Engineer: The target is a bacterial DUF433 domain-containing protein: MTFTRITIDPVVCTGKPCIRGLRFPVARLLGLLAAGETRESVLNDYPYLEREDIDEALRYAAFLAEDEAVELHPSVPAK

The starting antibody Fv, numbered sequentially along each chain, is: VH: QVQLVQSGAEVKKPGSSVKVSCKASGYTFTDYNMHWVRQAPGQGLEWIGVISPGLGATAYNQKFKGRATITADKSTSTAYMELSSLRSEDTAVYYCAREEEIDEYYYISLGVWGQGTLVTVSS VL: QIQLTQSPSSLSASVGDRVTITCSASSSEGLLYWYQQKPGKAPKAWIYKASKLQSGVPSRFSGSGSGTDYTLTISSLQPEDFATYYCQQDYRRDWTFGGGTKVEIK

The two are predicted to dock like this:
């Protein structure tokens, strides 16, 4: 699995995964979507983002969720 | 409480070097990037560079490449900025400043600043 | 390298006046921030994401703009607003400050 739009640079946002070397963490993008923002509203609010950035961020999150399933709280249904 | 305490004022001759320290307390030193910013008397702010203390990775304003060296000592929670080949125009107050995350969307500003260190370069 | 051009470099205004300062950026891919600095003190983070006020910043302050052109506005200038205001942008690894705008009270 290759993520060409996701960068990790220690001096950019403390090494959080970011979009294309920009100071825009993947976690911010996912948090906006989780709060109810649509893909279209995110792209309007942040015109320097591209649709492919959102798609790859979601694929990256899916990849991490598969690898870290043991961290889920046991009393909450798995998401 | 988060604090950044810098070393004291220095008077230097042209051609020499200065090393300013910034001792961090009240947080996990390796979790936040640290910046160095200077301000000449009556002038604006000038970014020098940044360090990620956990990995030692750095980036510099190109104006200072070759003269500025930013380091960190994890064991003492202290960042350092060394400027070599000093000139009179390097006379300035030198600040360390820590990145701070704002709100749940991880916007980042320089939210915590040291008190500043005056470096005077005079012949 | 990002360049930020602030205008004006200084201005004088009376208490109660509306004050507007500008910042032009050489790149549209960074986020724009504002800092306030009073004489003899370290700068304070003031506005983030071009228009969002930091905690404790009075509501008479506002920021606007996108892309490369940004403004900071004080709707009714107060004596405590005497300070120098800096815009700042981070683009990838680089951080850049504008030259500053000194606001003086008549």
């Amino acid at each position: 699995m290759t993520f060409t739009r996701i960068t990790i640079d220690p001096v950019v946002c403390t090494g959080k995964p970011c979009i294309r070397g920009l100071r825009f963490p993947v976690a911010r993008l996912l948090g906006l979507l989780a709060a109810g923002e649509t893909r279209e509203s995110v792209l309007n609010d942040y015109p320097y983002l591209e649709r492919e950035d959102i798609d790859e961020a979601l694929r990256y999150a899916a990849f991490l969720a598969e690898d870290e399933a043991v961290e889920l709280h046991p009393s909450v249904p798995a998401k | 409480q988060v604090q950044l305490v810098q070393s004291g004022a220095e008077v230097k001759k042209p051609g020499s070097s200065v090393k300013v320290s910034c001792k961090a307390s009240g947080y996990t030193f390796t979790d936040y990037n640290m910046h160095w910013v200077r301000q000449a008397p009556g002038q604006g702010l000038e970014w020098i560079g940044v360090i990620s203390p956990g990995l030692g990775a750095t980036a510099y304003n190109q104006k200072f490449k070759g003269r500025a060296t930013i380091t960190a000592d994890k064991s003492t929670s202290t960042a350092y900025m060394e400027l070599s080949s000093l000139r009179s125009e390097d006379t300035a107050v030198y600040y360390c400043a820590r990145e701070e995350e704002i709100d749940e969307y991880y916007y980042i500003s320089l939210g915590v600043w040291g008190q500043g260190t005056l470096v005077t370069v005079s012949s | 390298q990002i360049q930020l051009t602030q205008s004006p470099s200084s201005l004088s205004a009376s208490v109660g006046d509306r004050v507007t300062i500008t910042c032009s950026a050489s790149s549209s891919e960074g986020l724009l921030y504002w800092y306030q600095q009073k004489p003899g003190k370290a700068p304070k983070a003031w506005i983030y994401k071009a228009s969002k006020l930091q905690s404790g910043v009075p509501s008479r302050f506002s920021g606007s703009g996108s892309g490369t052109d940004y403004t900071l506005t004080i709707s009714s200038l107060q004596p405590e607003d005497f300070a120098t205001y800096y815009c700042q942008q981070d683009y990838r690894r680089d951080w850049t400050f504008g030259g500053g705008t000194k606001v003086e009270i008549k």

All effects on binding described here are structure model predictions, as are the structures themselves, and nothing is measured.

What does the mutant with heavy chain (HC) S52->F and light chain (LC) R92->N do?

Analyst: It is computed to be unfavorable, so the starting design remains the template. Originally HC S52 rests against target P10, and LC R92 hydrogen bonds to the backbone of target R20. The mutant cannot be placed reliably, leaving the cause unclear.

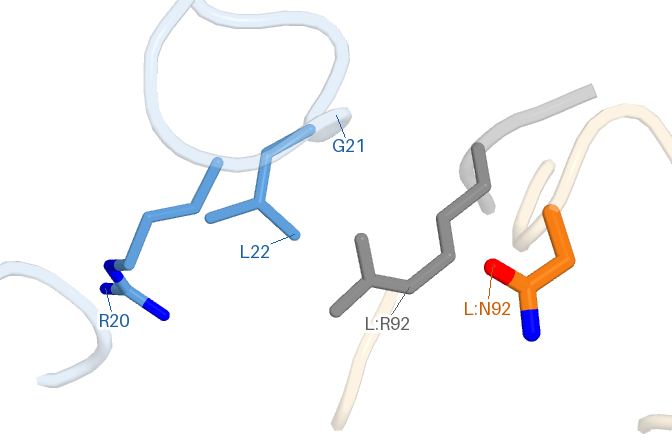
LC R92->N is overlaid on the earlier pose near target R20, G21 and L22, with the old side chain gray, the new orange and the target blue. Here and below, any dashes link polar atoms that lie close in one sampled model; only those that persist from model to model count as bonds in the text.

Engineer: What about LC R92->N with LC R93->Y?

Analyst: That pair is also computed to be unfavorable. LC R93 touches target V11 and forms a salt bridge with D9, which tyrosine cannot make. That may matter, but the mutant's contacts are too uncertain to tell.

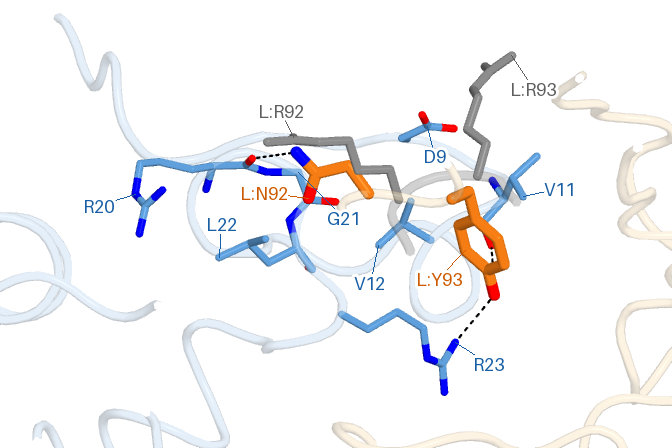
LC R93->Y and R92->N appear with target D9, V11 and R20 through R23.

Engineer: And HC Y106->G with HC I108->M?

Analyst: This is computed to be strongly favorable and becomes the template. Glycine gives up the ring's packing against target A27 and R28, only grazing C13 and P25, while methionine keeps C13 and adds T14. LC E29 gains target L22, and LC L31 gains target R23. Less bulk at HC 106 and a more flexible neighbor may let the antibody settle better, though neither mutation is isolated.

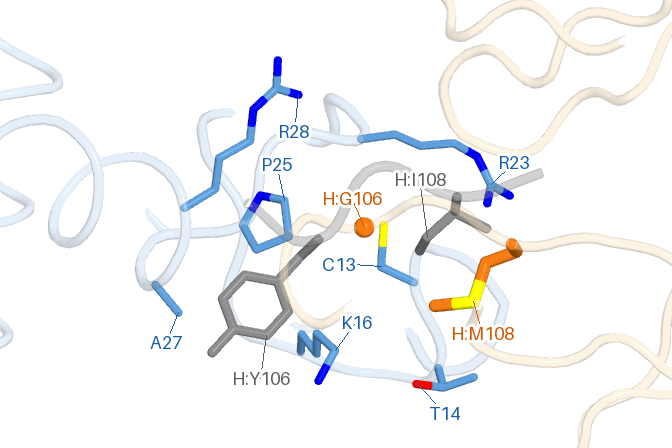
HC Y106->G and I108->M are shown with target C13, T14, P25, A27 and R28.

Engineer: How do HC L55->Y and HC I102->V fare?

Analyst: They are computed to be favorable, and both carry forward. Tyrosine covers target P10 as leucine did, while HC 102 has no lasting contact either way. LC Y91 takes over target L22 from LC E29, and LC R92 gains target G21. These shifts do not clearly explain the gain.

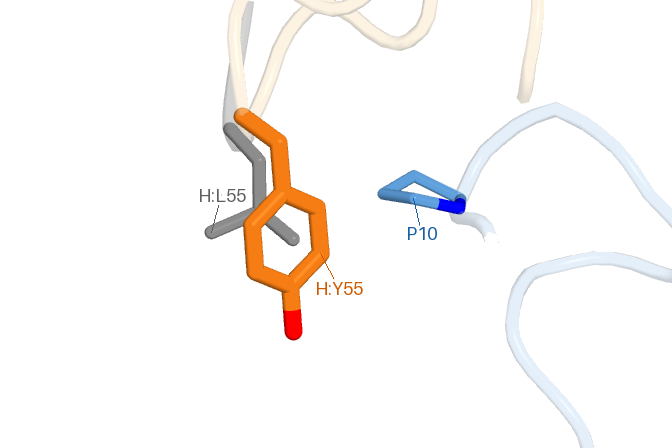
HC L55->Y is shown beside target P10.

Engineer: What happens with HC D103->G, LC E29->Q and LC L31->E?

Analyst: The trio is computed to be favorable and gives the new template. LC E31 trades leucine's packing against target R23 for a salt bridge with R28, and LC R92 no longer sits near the like charge of target R20. Better charge matching plausibly helps. LC 29 retains target Y48, and HC 103 still lacks a steady contact.

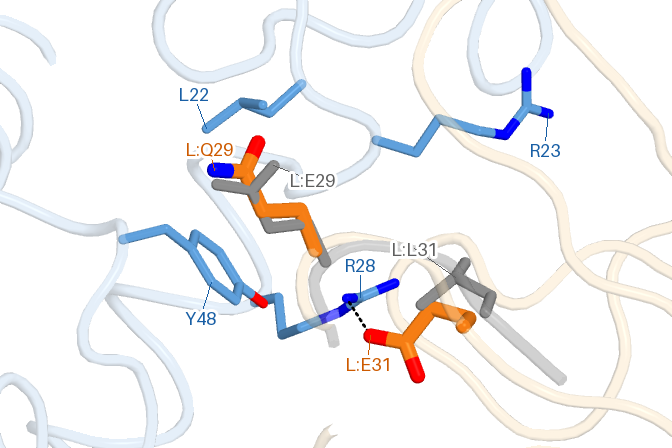
LC E29->Q and L31->E appear with target L22, R23, R28 and Y48.

Engineer: What about HC Y107->L with LC R92->L?

Analyst: Together they are computed to be strongly unfavorable. HC L107 hardly reaches target R28, where tyrosine packed, and LC L92 loses the hydrogen bond to target R20. Target R28 also loses its bond to the HC Y105 backbone and lies near the positive LC K49, suggesting poorer surroundings for that arginine.

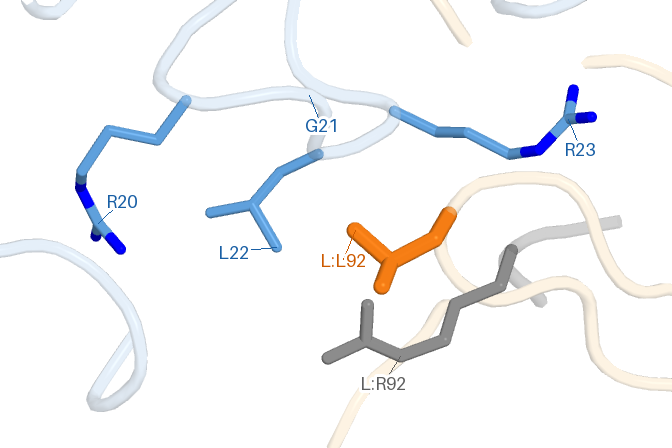
LC R92->L is drawn with target R20 through R23.

Engineer: And HC Y55->L with LC R92->Q?

Analyst: This mutant is computed to be unfavorable. Leucine still meets target P10. Glutamine keeps the backbone hydrogen bond to target R23 but drops R20, G21 and L22, and LC Y91 loses L22 too. A looser hold on this target loop may be responsible.

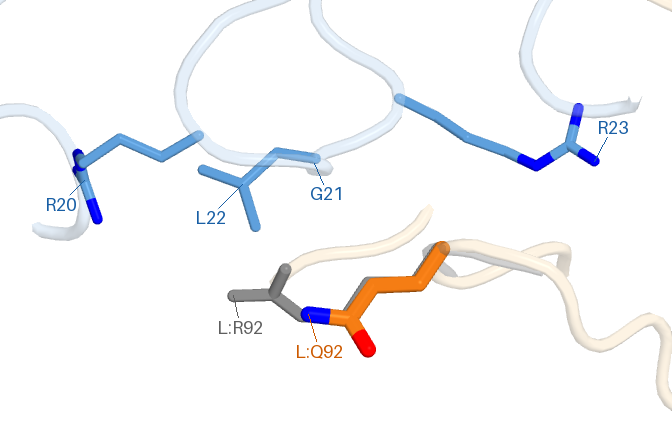
LC R92->Q appears beside target R20 through R23.

Engineer: What do HC N33->M and HC G106->W give?

Analyst: The result is computed to be strongly unfavorable, with no dependable pose. In the template, HC N33 hydrogen bonds to the backbone of target P10, and the HC G106 backbone bonds to target R28. Methionine lacks asparagine's amide, and tryptophan may crowd the loop.

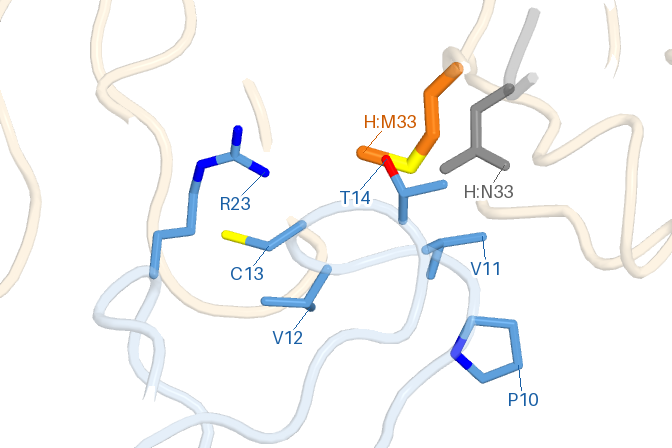
HC N33->M is shown with target P10 through T14 and R23.

Engineer: How about HC A59->I, HC Y107->E and LC R92->E?

Analyst: These are computed to be strongly unfavorable. Isoleucine makes fuller contact with target V11, and HC E107 swaps packing for a salt bridge with target R28. However, LC E92 retains only target L22, while HC A57, LC Y91 and LC R93 lose target P10, L22 and V11, respectively. The new bridge apparently cannot offset the losses.

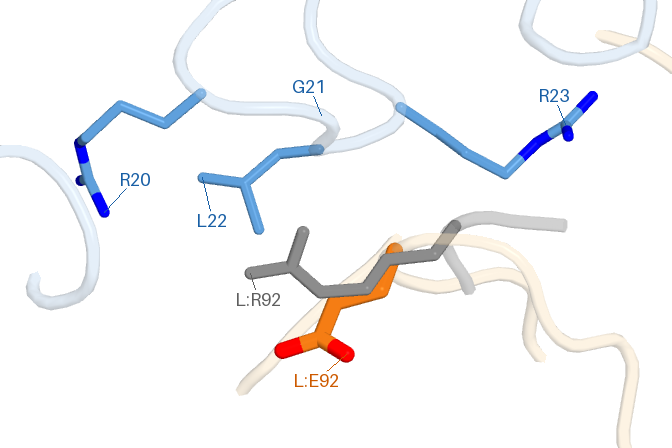
LC R92->E is pictured with target R20 through R23.

Engineer: What about HC Y105->I with HC G106->L?

Analyst: That combination is computed to be strongly unfavorable. Tyrosine lay against target helix residues A27, R28 and G31, whereas isoleucine only brushes the first two. Leucine reaches target K16 and P25, but HC E101 loses its salt bridge to K16 and HC M108 loses target C13. The added bulk may displace the loop.

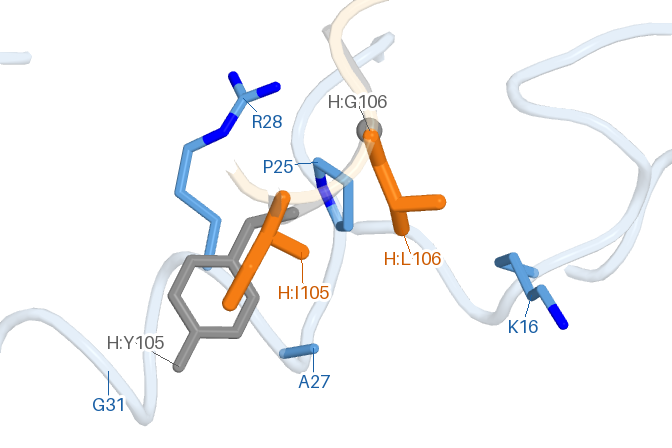
HC G106->L and Y105->I appear with target K16, P25, A27, R28 and G31.

Engineer: And LC Q29->K with LC R93->T?

Analyst: It is computed to be unfavorable. Threonine preserves contact with target V11 but forfeits the D9 salt bridge, and lysine only skims target Y48, where glutamine packed. Either loss could contribute.

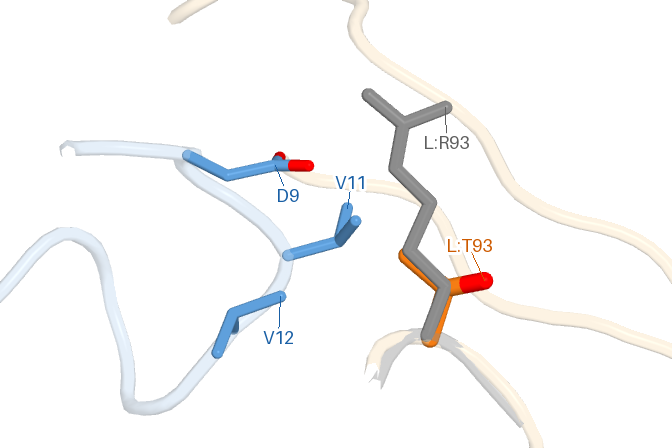
LC R93->T is drawn with target D9, V11 and V12.

Engineer: What comes of HC S52->E with LC Y91->G?

Analyst: The pair is computed to be strongly unfavorable. Glutamate still touches target P10, but glycine removes the ring that covered target L22. LC Q29 also loses target Y48, and LC R92 nears the positive target R20, suggesting that the light chain sits less well.

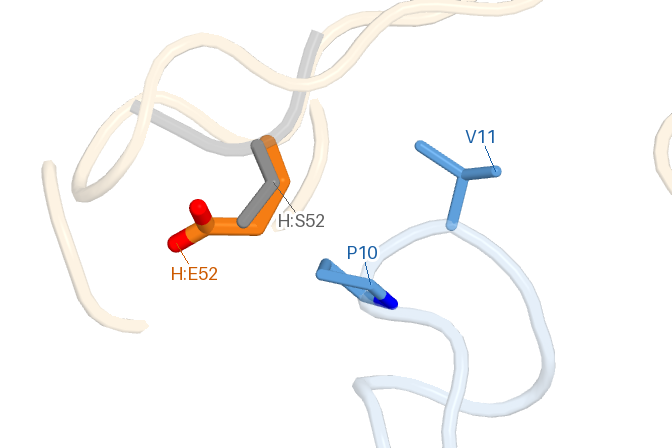
HC S52->E appears beside target P10 and V11.

Engineer: How do LC E31->Q and LC D90->Y compare?

Analyst: They are computed to be unfavorable, and the pose changes. Their salt bridges to target R28 and R23 disappear. Glutamine now grazes target S41 and D45, while tyrosine lies against N44, D45 and P47. The two acids may together help orient the antibody.

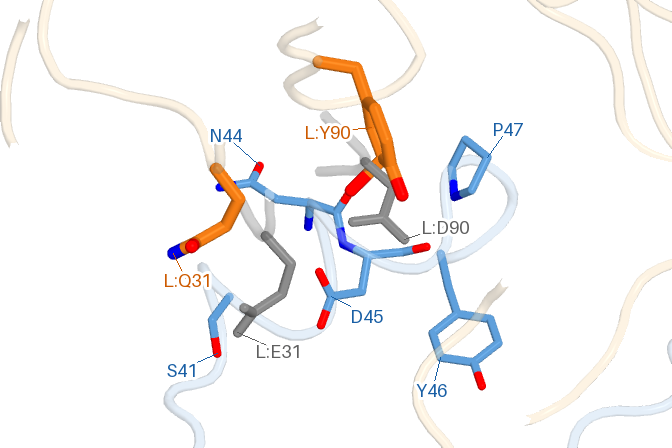
LC D90->Y and E31->Q are shown near target S41 and N44 through P47, with the old binder overlaid on the new pose.

Engineer: What about HC Y105->D with HC G106->E?

Analyst: This mutant is computed to be strongly unfavorable. Both template residues bond through their backbones to target R28, and no trustworthy pose shows what replaces that. Simply adding acids near this arginine seems a poor substitute for a fitting shape.

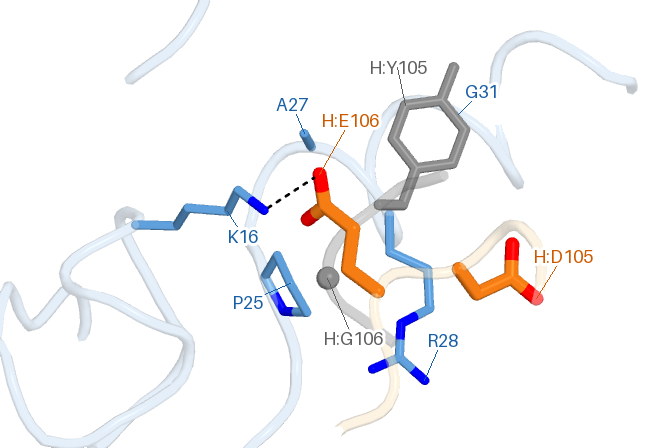
HC Y105->D and G106->E appear with target K16, P25, A27, R28 and G31.

Engineer: And LC Q29->K with LC D90->E?

Analyst: The combination is computed to be unfavorable. Lysine maintains contact with target Y48, and glutamate keeps both packing and the salt bridge with target R23, so the contacts do not explain the decline.

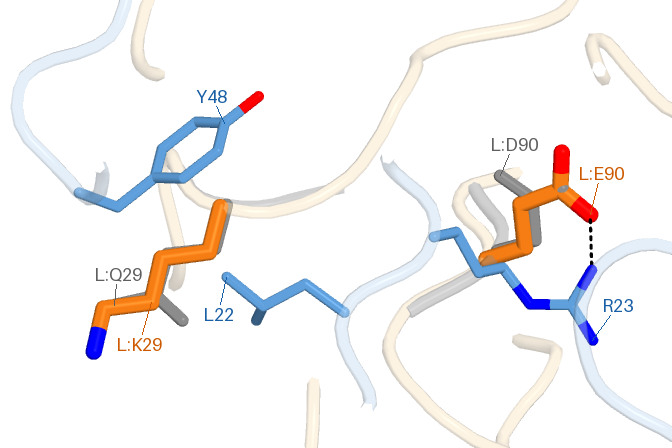
LC D90->E and Q29->K are drawn with target L22, R23 and Y48.

Engineer: What do HC Y105->F and LC E31->D do?

Analyst: They are computed to be roughly neutral, so the template stays. Phenylalanine loses target G31 but holds A27 and R28, and aspartate still bridges to R28. The ring and the negative charge seem to matter more than the hydroxyl or the acid's length.

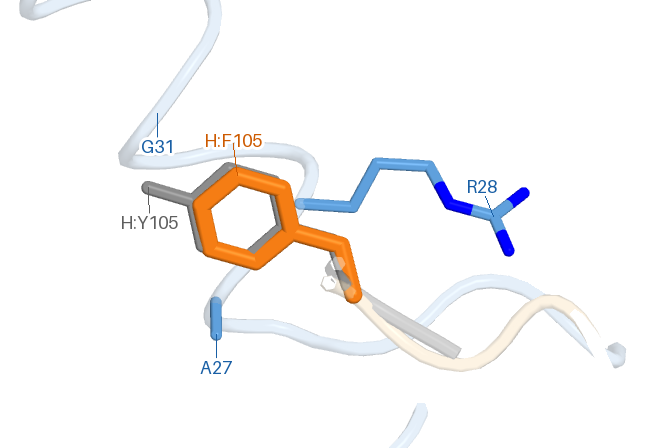
HC Y105->F is shown against target A27, R28 and G31.

Engineer: How about HC S52->L, HC G106->N and LC R93->P?

Analyst: That set is computed to be strongly unfavorable. The original residues meet target P10, R28 and D9, respectively, but the mutant's placement is uncertain. Proline cannot form the D9 salt bridge, and both it and the loss of glycine could alter loop shapes.

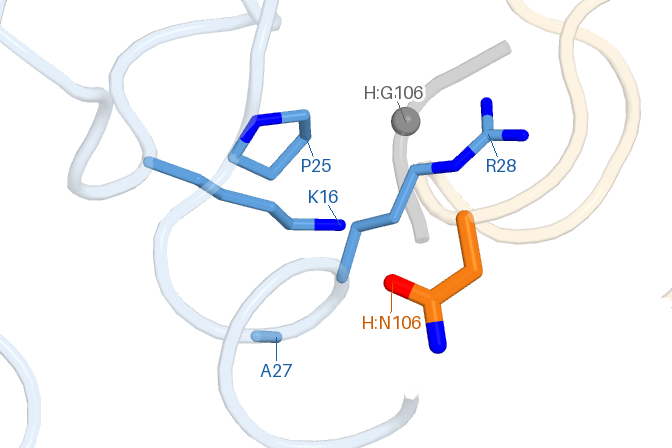
HC G106->N appears with target K16, P25, A27 and R28.

Engineer: And HC Y55->I with LC D90->N?

Analyst: The effect is computed to be about neutral, leaving the template unchanged. Isoleucine keeps target P10, and asparagine stays against target R23 without the salt bridge. That bridge appears dispensable in this pairing.

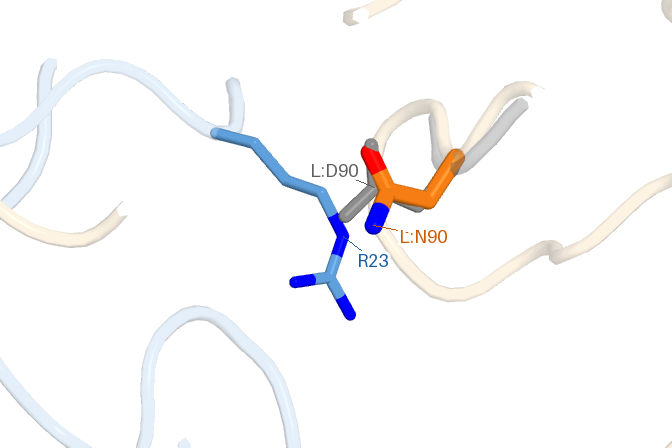
LC D90->N is drawn beside target R23.

Engineer: Which design is best overall?

Analyst: The template with HC L55->Y, I102->V, D103->G, Y106->G and I108->M, plus LC E29->Q and L31->E, is computed to be strongly favorable against the start, with moderate confidence in its interface. Its sequence is: VH: QVQLVQSGAEVKKPGSSVKVSCKASGYTFTDYNMHWVRQAPGQGLEWIGVISPGYGATAYNQKFKGRATITADKSTSTAYMELSSLRSEDTAVYYCAREEEVGEYGYMSLGVWGQGTLVTVSS VL: QIQLTQSPSSLSASVGDRVTITCSASSSQGELYWYQQKPGKAPKAWIYKASKLQSGVPSRFSGSGSGTDYTLTISSLQPEDFATYYCQQDYRRDWTFGGGTKVEIK

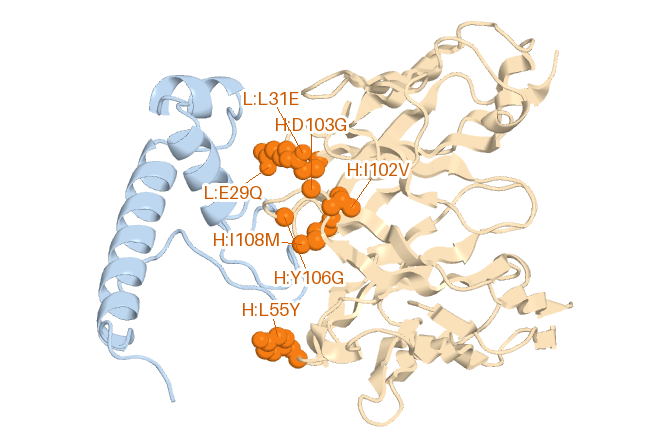
The final complex has the target in pale blue, the binder in pale orange and the mutated side chains as orange spheres.

Engineer: What does this target want from a binder?

Analyst: The predictions favor complementary charges combined with close packing. Target R28 takes an acid at LC 31 and aromatic rings at HC 105 and 107, with glycine between them. HC E101 pairs with target K16, HC E99 and LC D90 with target R23, and LC R93 with target D9, although asparagine appears tolerated at LC 90.

Along target R20 through R23, they favor LC Y91 and the long, hydrogen bonding LC R92. Target P10 is held by HC N33, small residues at HC 52 and 57, and tyrosine or perhaps isoleucine at HC 55, while HC M108 covers target C13.

They disfavor enlarging HC 52 or 106, removing the rings at HC 105, HC 107 or LC 91, and replacing LC R92 or R93. Because every mutant combines mutations, each preference for a single position remains an inference.